Biochemist: Which surface of the bacillithiol system protein YtxJ, from Chitinophagaceae, does this antibody Fv cover?

The target sequence is: MQLTPLESLDQLKELSQSESKQVILKHNTTCPISKGVLQRLESTDAVIPGIATIHVLDLHAHRDVSDAIATQFGVEHQSPQLLVLQKGSCVYTEWGYDISAEATAEALEDVGN

The starting antibody is: VH: QVQLVQSGAEVKKPGSSVKVSCKASGGSLLSLVLSWVRQAPGQGLEWMGWISALLGKTNYAQKFQGRVIITADESSNTAYMELNSLKSEDTAVYYCAKIGLYYIGGEIYPGASSNNIWGQGTMVTVSS VL: DIVLTQTPLSLPVSLGDQASISCRSSQSLLDSDGNSYRHWYLQKPGQSPKLLIYKLSKRASGVPDRFSGSGSGTDFTLKISRVEAEDLGVYFCSQAYEYASITFGAGTKLELK

In silico complex, binder last:
């Protein structure tokens, strides 16, 4: 999957309110677990149906965006952390070693459109 | 630090409407879940509703459902509360406040950080 | 609807006194929402309310340690170990619960004898 930076509250608003599912990865650039998760998600073998892009939030650079995710979606902050947003809600989240494209794809089958 | 500055006092007739503004400065409105709370003279506080411009969501107290409209304008960094069909009992000071309510997995998480922020209040007088 | 009953409604004190204010909820919350969503506010004359205690017992920023909150079941209490002049005003309890709703108590006026 392609990686695109998430760097502002305006970008987060656009992703949050999207009619389609939007995938965010909270990434800690100094954490080996987070680096490994990012590498696996960037792989050409990593597929989440209907998702072409993962929006990567650098936790060291954009604390305002990270704080807004935790407080306004009501999701306890984790590092690394994957979130799927749709229509103003967080419809899936996972953290740590358990983050994978396969797990995300399976979870999204149960959420619907 | 974020500050909330409200519009000035208003005098209204029964049956009319009022629209109070709340401008955020020192930070983005998108970083806030913003509540509206009123206080009649000599009375307690009454929560009216909240807005998240980030989520595109509002929630209204049952008492005000159908009479209150809470909106946000991101370009001016300003939220608004409109109260329709005014009555004399709507005479109150109206506050916007970062009380920080948010929703996690079926649970309420009030904005329980130390940076709870209130606007200065707007007196609305409804005279018959 | 949840009703919060504050007692007393008026509390005359001398400076240096201990003070105790009680709040009772008309209903038990669901187990997930327990005592942690109960708050205290202080409103001084001519000012907006300010958060004093949140999540039952946590002090907001800049709040002195002479303020403490506690509670169990449907009851929660604010205590001031030594009242100072700056503590005079009206205290409101509040309870947040499901669906992001907030209820306030009627207030307790802390005033000099």
């Amino acid at each position: 999957m392609q990686l695109t930076p998430l760097e502002s509250l305006d970008q987060l608003k656009e992703l949050s309110q999207s009619e389609s599912k939007q995938v965010i990865l909270k990434h800690n650039t100094t954490c080996p677990i987070s680096k490994g998760v990012l590498q696996r998600l960037e792989s050409t073998d990593a597929v989440i149906p209907g998702i072409a892009t993962i929006h990567v939030l650098d936790l060291h650079a954009h604390r305002d965006v990270s704080d807004a995710i935790a407080t306004q979606f009501g999701v306890e902050h984790q590092s690394p952390q994957l979130l799927v947003l749709q229509k103003g809600s967080c419809v899936y989240t996972e953290w740590g070693y358990d983050i994978s494209a396969e797990a995300t794809a399976e979870a999204l089958e149960d959420v619907g459109n | 630090q974020v500050q909330l500055v409200q519009s000035g006092a208003e005098v209204k007739k029964p049956g009319s409407s009022v629209k109070v503004s709340c401008k955020a400065s020192g930070g983005s409105l998108l970083s806030l879940v913003l509540s509206w709370v009123r206080q009649a003279p000599g009375q307690g506080l009454e929560w009216m509703g909240w807005i998240s411009a980030l989520l595109g969501k509002t929630n209204y107290a049952q008492k005000f459902q159908g009479r209150v409209i809470i909106t946000a304008d991101e370009s001016s960094n300003t939220a608004y509360m409109e109260l329709n069909s005014l009555k004399s009992e709507d005479t109150a000071v109206y506050y916007c406040a970062k009380i920080g309510l948010y929703y996690i997995g079926g649970e309420i998480y009030p904005g329980a950080s130390s940076n709870n922020i209130w606007g200065q209040g707007t007196m609305v007088t409804v005279s018959s | 609807d949840i009703v919060l009953t504050q007692t007393p409604l008026s509390l005359p004190v001398s400076l240096g006194d201990q003070a105790s204010i009680s709040c009772r909820s008309s209903q038990s919350l669901l187990d997930s929402d327990g005592n942690s969503y109960r708050h205290w506010y202080l409103q001084k004359p001519g000012q907006s309310p300010k958060l004093l205690i949140y999540k039952l017992s946590k002090r907001a920023s800049g709040v002195p340690d002479r303020f403490s909150g506690s509670g169990s079941g449907t009851d929660f209490t604010l205590k001031i170990s030594r009242v100072e002049a700056e503590d005079l005003g009206v205290y409101f309890c509040s309870q947040a619960y499901e669906y992001a709703s907030i209820t306030f108590g009627a207030g307790t006026k802390l005033e000099l004898k």

Structural biologist: It covers two helical stretches and a nearby loop and strand. With each chain numbered sequentially, heavy-chain L30, V33, S52, L54 and L55 surround target Q72, while heavy-chain framework residue E74 forms a salt bridge with target K13. All structures and binding effects here are inferred by computation, not measured. Each mutant is compared with the best design so far, the template.

Biochemist: What do heavy-chain A53→P and Y102→D do?

Structural biologist: Predicted binding is much weaker. In the template, the A53 backbone hydrogen-bonds to target Q17, while Y102 has no stable contact. The mutant cannot be placed reliably. Proline may disturb that backbone bond, but its effect is not isolated.

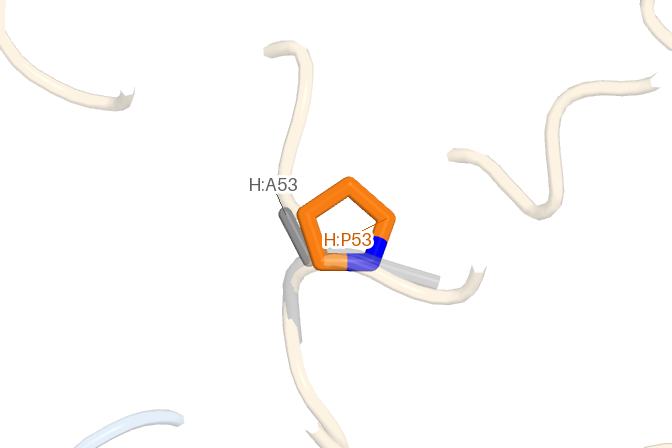
Heavy-chain A53→P is overlaid on the template's pose, with the old side chain gray and the new orange; target residues, blue elsewhere, are too distant to appear. The close-ups each come from a single predicted structure, whose polar contacts are dashed; some don't hold up in repeat predictions, and the text doesn't count them.

Biochemist: And heavy-chain L54→Q, L55→H and Y102→T?

Structural biologist: That mutant is far inferior by the score. L54 normally nestles against target L12, K13 and Q72, and L55 against Q72 and F73. The new contacts are uncertain, but polar replacements plausibly suit this partly greasy patch poorly.

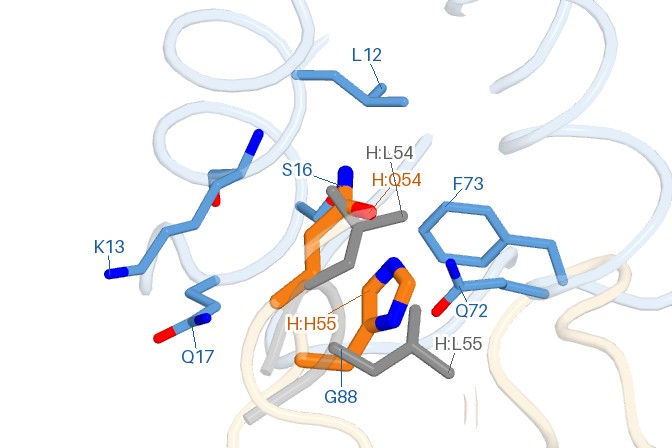
Heavy-chain L54→Q and L55→H are overlaid near target L12, K13, Q72 and F73.

Biochemist: What about heavy-chain L32→T, L54→V and K57→N?

Structural biologist: Predicted binding weakens sharply, and no dependable pose emerges. L32 only grazes target Q72, but K57 hydrogen-bonds to target S89 and the G88 backbone. Asparagine and valine may be too short to preserve the contacts of lysine and leucine.

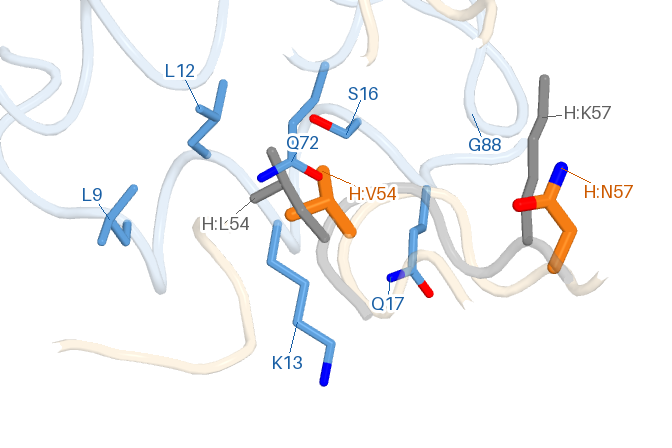
Heavy-chain L54→V and K57→N are overlaid near target L12, K13, Q72 and G88.

Biochemist: How do heavy-chain L30→V and K57→R fare?

Structural biologist: They are inferior by the score, with an uncertain placement. L30 lies against target L9, D10 and K13, and its backbone hydrogen-bonds to Q72. Both substitutions conserve chemical character, which suggests that shape matters too.

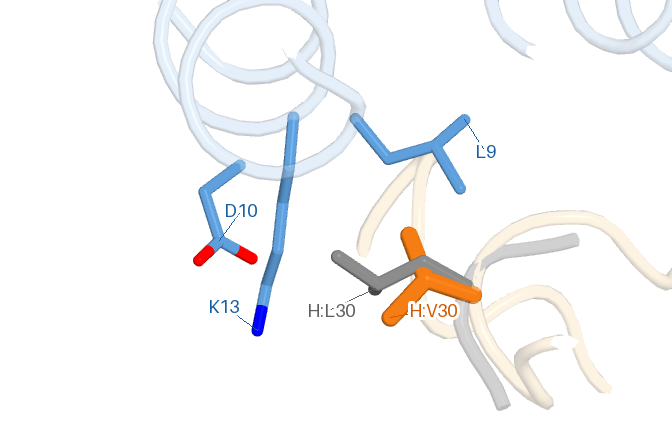
Heavy-chain L30→V appears with target L9, D10 and K13.

Biochemist: Suppose we take heavy-chain L30→Y and L32→R?

Structural biologist: Binding is predicted to be far weaker. Without a trustworthy pose, I can only suggest that tyrosine crowds the helix around target L9, or that arginine fits badly near target Q72.

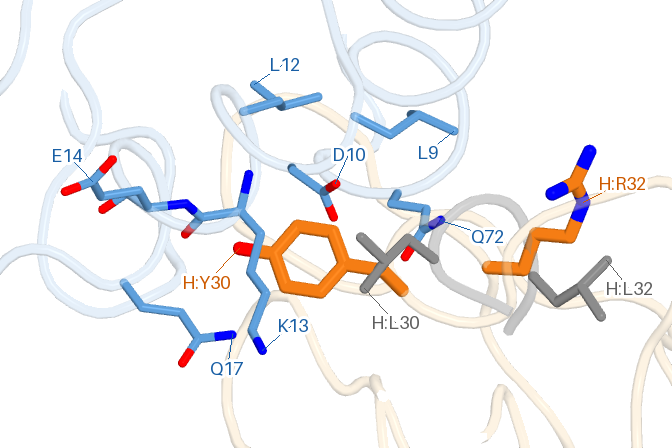
Heavy-chain L30→Y and L32→R are overlaid near target L9, D10, K13 and Q72.

Biochemist: And heavy-chain G56→D with K57→L?

Structural biologist: By the score, that pair is greatly inferior, and its contacts are unresolved. Leucine cannot make lysine's side-chain hydrogen bonds, and replacing the glycine beside target Q17 may strain CDR-H2.

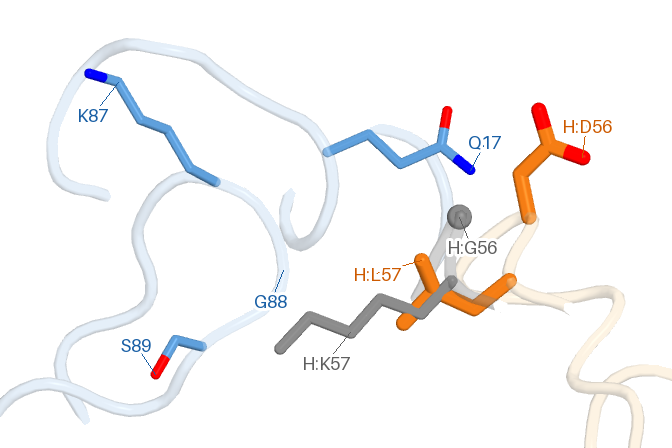
Heavy-chain G56→D and K57→L appear with target Q17, K87, G88 and S89.

Biochemist: What about heavy-chain A53→S and Y103→R, with light-chain A100→P?

Structural biologist: Predicted binding is stronger, and this becomes the template. Heavy-chain Y103 only brushes target F73 and G74, whereas arginine, a long, flexible donor, hydrogen-bonds to the target C90 backbone. Heavy-chain L101 also gains packing against target Q72 and a backbone-to-backbone bond with T71. Heavy-chain S53 keeps the bond to target Q17, and light-chain position 100 has no lasting contact either way. Closer CDR-H3 engagement probably helps, though no substitution earns sole credit.

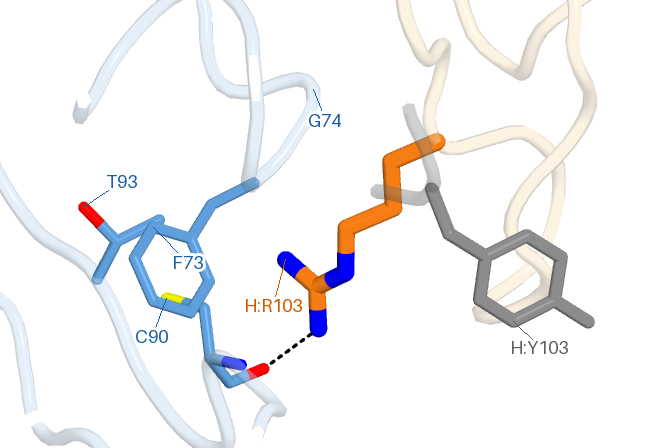
Heavy-chain Y103→R is shown in the new pose with target F73, G74, C90 and T93.

Biochemist: What follows from heavy-chain L30→G, S52→R and L55→I?

Structural biologist: Much weaker predicted binding, with no reliable placement. Glycine removes the side chain covering target L9 and D10. Arginine may not fit where serine hydrogen-bonds to target Q72, and isoleucine reshapes the side chain facing target F73 and G88.

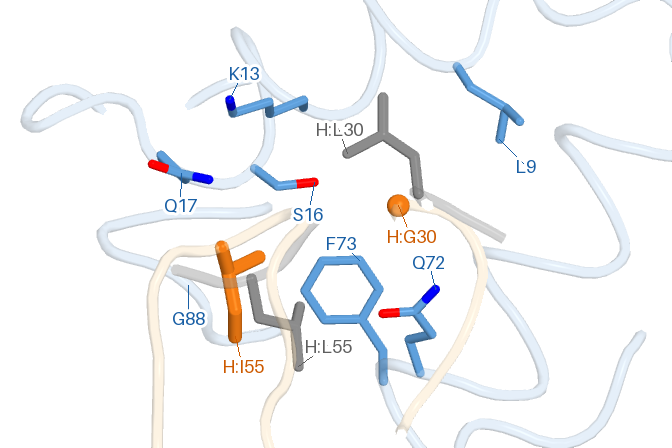
Heavy-chain L30→G and L55→I are overlaid near target L9, Q72, F73 and G88.

Biochemist: And heavy-chain S28→M, L54→V and L55→E?

Structural biologist: This mutant is far inferior by the score, and its pose is doubtful. S28 merely skims target L9, so I suspect the other substitutions, which shorten one packing side chain and put a charge near target F73.

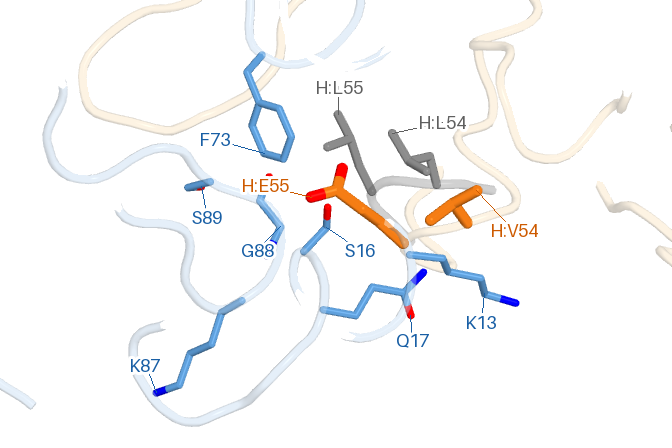
Heavy-chain L54→V and L55→E are overlaid near target K13, Q17, F73 and G88.

Biochemist: How about heavy-chain G100→Y and L101→V?

Structural biologist: Predicted binding is weaker. The pose shifts, both positions lose their contacts around target T71 and Q72, and heavy-chain R103 loses its bond to target C90. Tyrosine's bulk or valine's branching may displace CDR-H3.

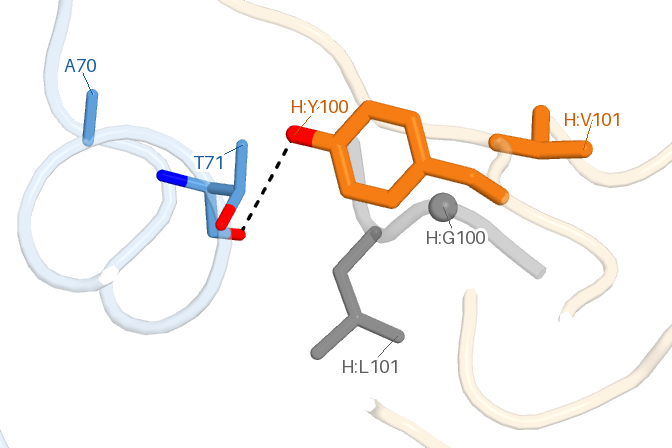
Heavy-chain G100→Y and L101→V are shown in the new pose with target A70 and T71.

Biochemist: What do heavy-chain K57→P, Y102→L and R103→K give?

Structural biologist: A mutant greatly inferior by the score, with no clear pose. Y102 hardly reaches target G74. However, proline cannot reproduce lysine's bonds to target G88 and S89, and lysine may not replace arginine at target C90.

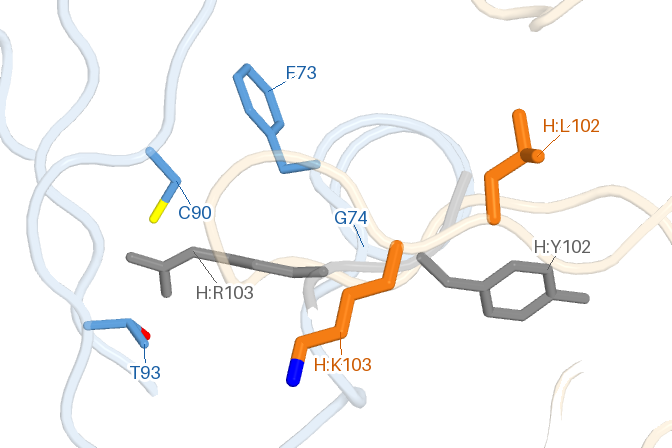
Heavy-chain Y102→L and R103→K are overlaid near target F73, G74 and C90.

Biochemist: And heavy-chain L30→F, L32→M and Y102→D?

Structural biologist: Expected binding is much weaker, and the new contacts are unclear. Phenylalanine is hydrophobic, but its ring may fit target L9 and D10 less well than leucine. The other substitutions, beside target Q72 and G74, could also contribute.

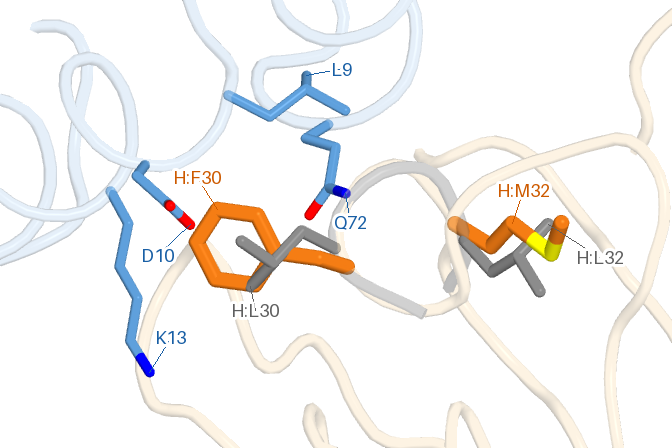
Heavy-chain L30→F and L32→M appear with target L9, D10, K13 and Q72.

Biochemist: What happens with heavy-chain S28→D, L32→P and L54→R?

Structural biologist: Predicted binding becomes far weaker, with no credible pose. Arginine brings length and charge where leucine meets target L12, which is probably costly, and proline may distort CDR-H1.

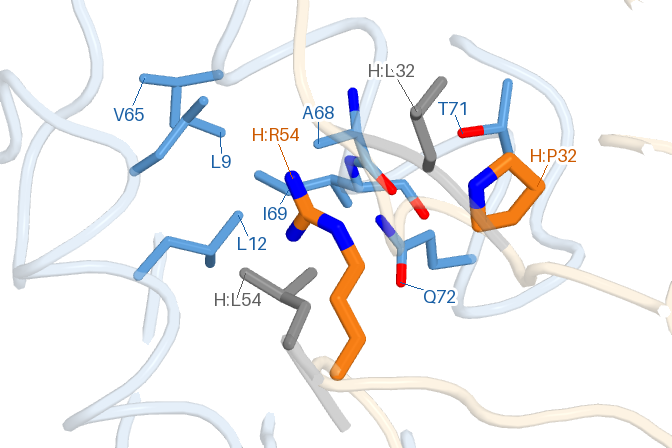
Heavy-chain L32→P and L54→R are overlaid near target L9, L12, T71 and Q72.

Biochemist: And heavy-chain S28→V and N116→D, with light-chain Y97→L?

Structural biologist: The mutant is superior by the score, so all three enter the template. Valine touches target L9 only lightly, as serine does, and the other positions have no persistent target contact before or after. The contacts do not explain this gain.

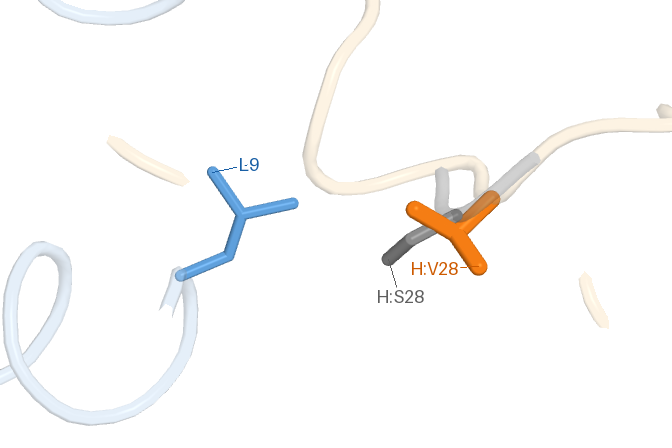
Heavy-chain S28→V appears with target L9.

Biochemist: How do heavy-chain L30→V and L55→E fare together?

Structural biologist: They give much weaker predicted binding and an unreliable pose. Valine may fall short of target L9, D10 and K13, while glutamate probably pays a price for shedding water near target F73.

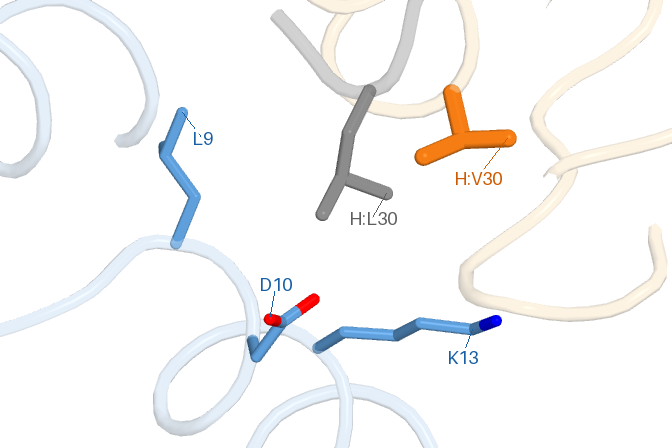
Heavy-chain L30→V is overlaid near target L9, D10 and K13.

Biochemist: What about heavy-chain G100→D and light-chain D31→H?

Structural biologist: Predicted binding is stronger, and both are kept. Heavy-chain D100 rests against target T71, which glycine scarcely reaches, while light-chain position 31 has no stable contact either way. A compact side chain may fill space here that cannot accommodate tyrosine, though neither substitution is tested alone.

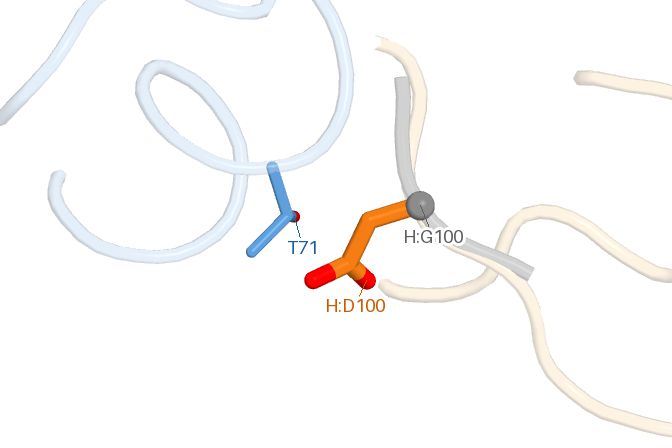
Heavy-chain G100→D appears with target T71.

Biochemist: Which design is best overall?

Structural biologist: That one, which is far superior to the start by the score and has a confidently predicted interface. It carries heavy-chain S28→V, A53→S, G100→D, Y103→R and N116→D, plus light-chain D31→H, Y97→L and A100→P.

Its sequence is: VH: QVQLVQSGAEVKKPGSSVKVSCKASGGVLLSLVLSWVRQAPGQGLEWMGWISSLLGKTNYAQKFQGRVIITADESSNTAYMELNSLKSEDTAVYYCAKIDLYRIGGEIYPGASSNDIWGQGTMVTVSS VL: DIVLTQTPLSLPVSLGDQASISCRSSQSLLHSDGNSYRHWYLQKPGQSPKLLIYKLSKRASGVPDRFSGSGSGTDFTLKISRVEAEDLGVYFCSQALEYPSITFGAGTKLELK

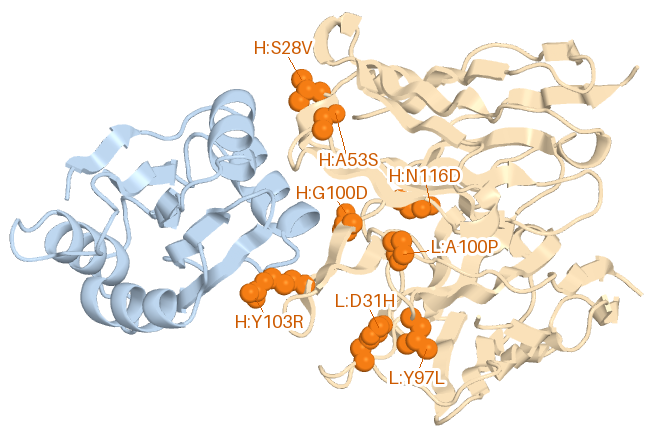
The whole final complex shows the target in pale blue, the binder in pale orange and side chains differing from the start as orange spheres.

Biochemist: So what does this target want from a binder?

Structural biologist: The predictions favor a heavy chain that encloses target Q72. That means leucines at heavy-chain 30, 54 and 55 against the helices, supported by V33 and a small hydrogen-bonding S52. They also favor long donors, heavy-chain K57 and R103, for the target backbone at G88 and C90, and a compact heavy-chain D100 beside L101 at target T71.

They disfavor shortened, aromatic or polar replacements for those leucines, proline at heavy-chain 32, 53 or 57, and bulk at heavy-chain 52 or 100. Because every mutant combines substitutions, each of these preferences remains an inference.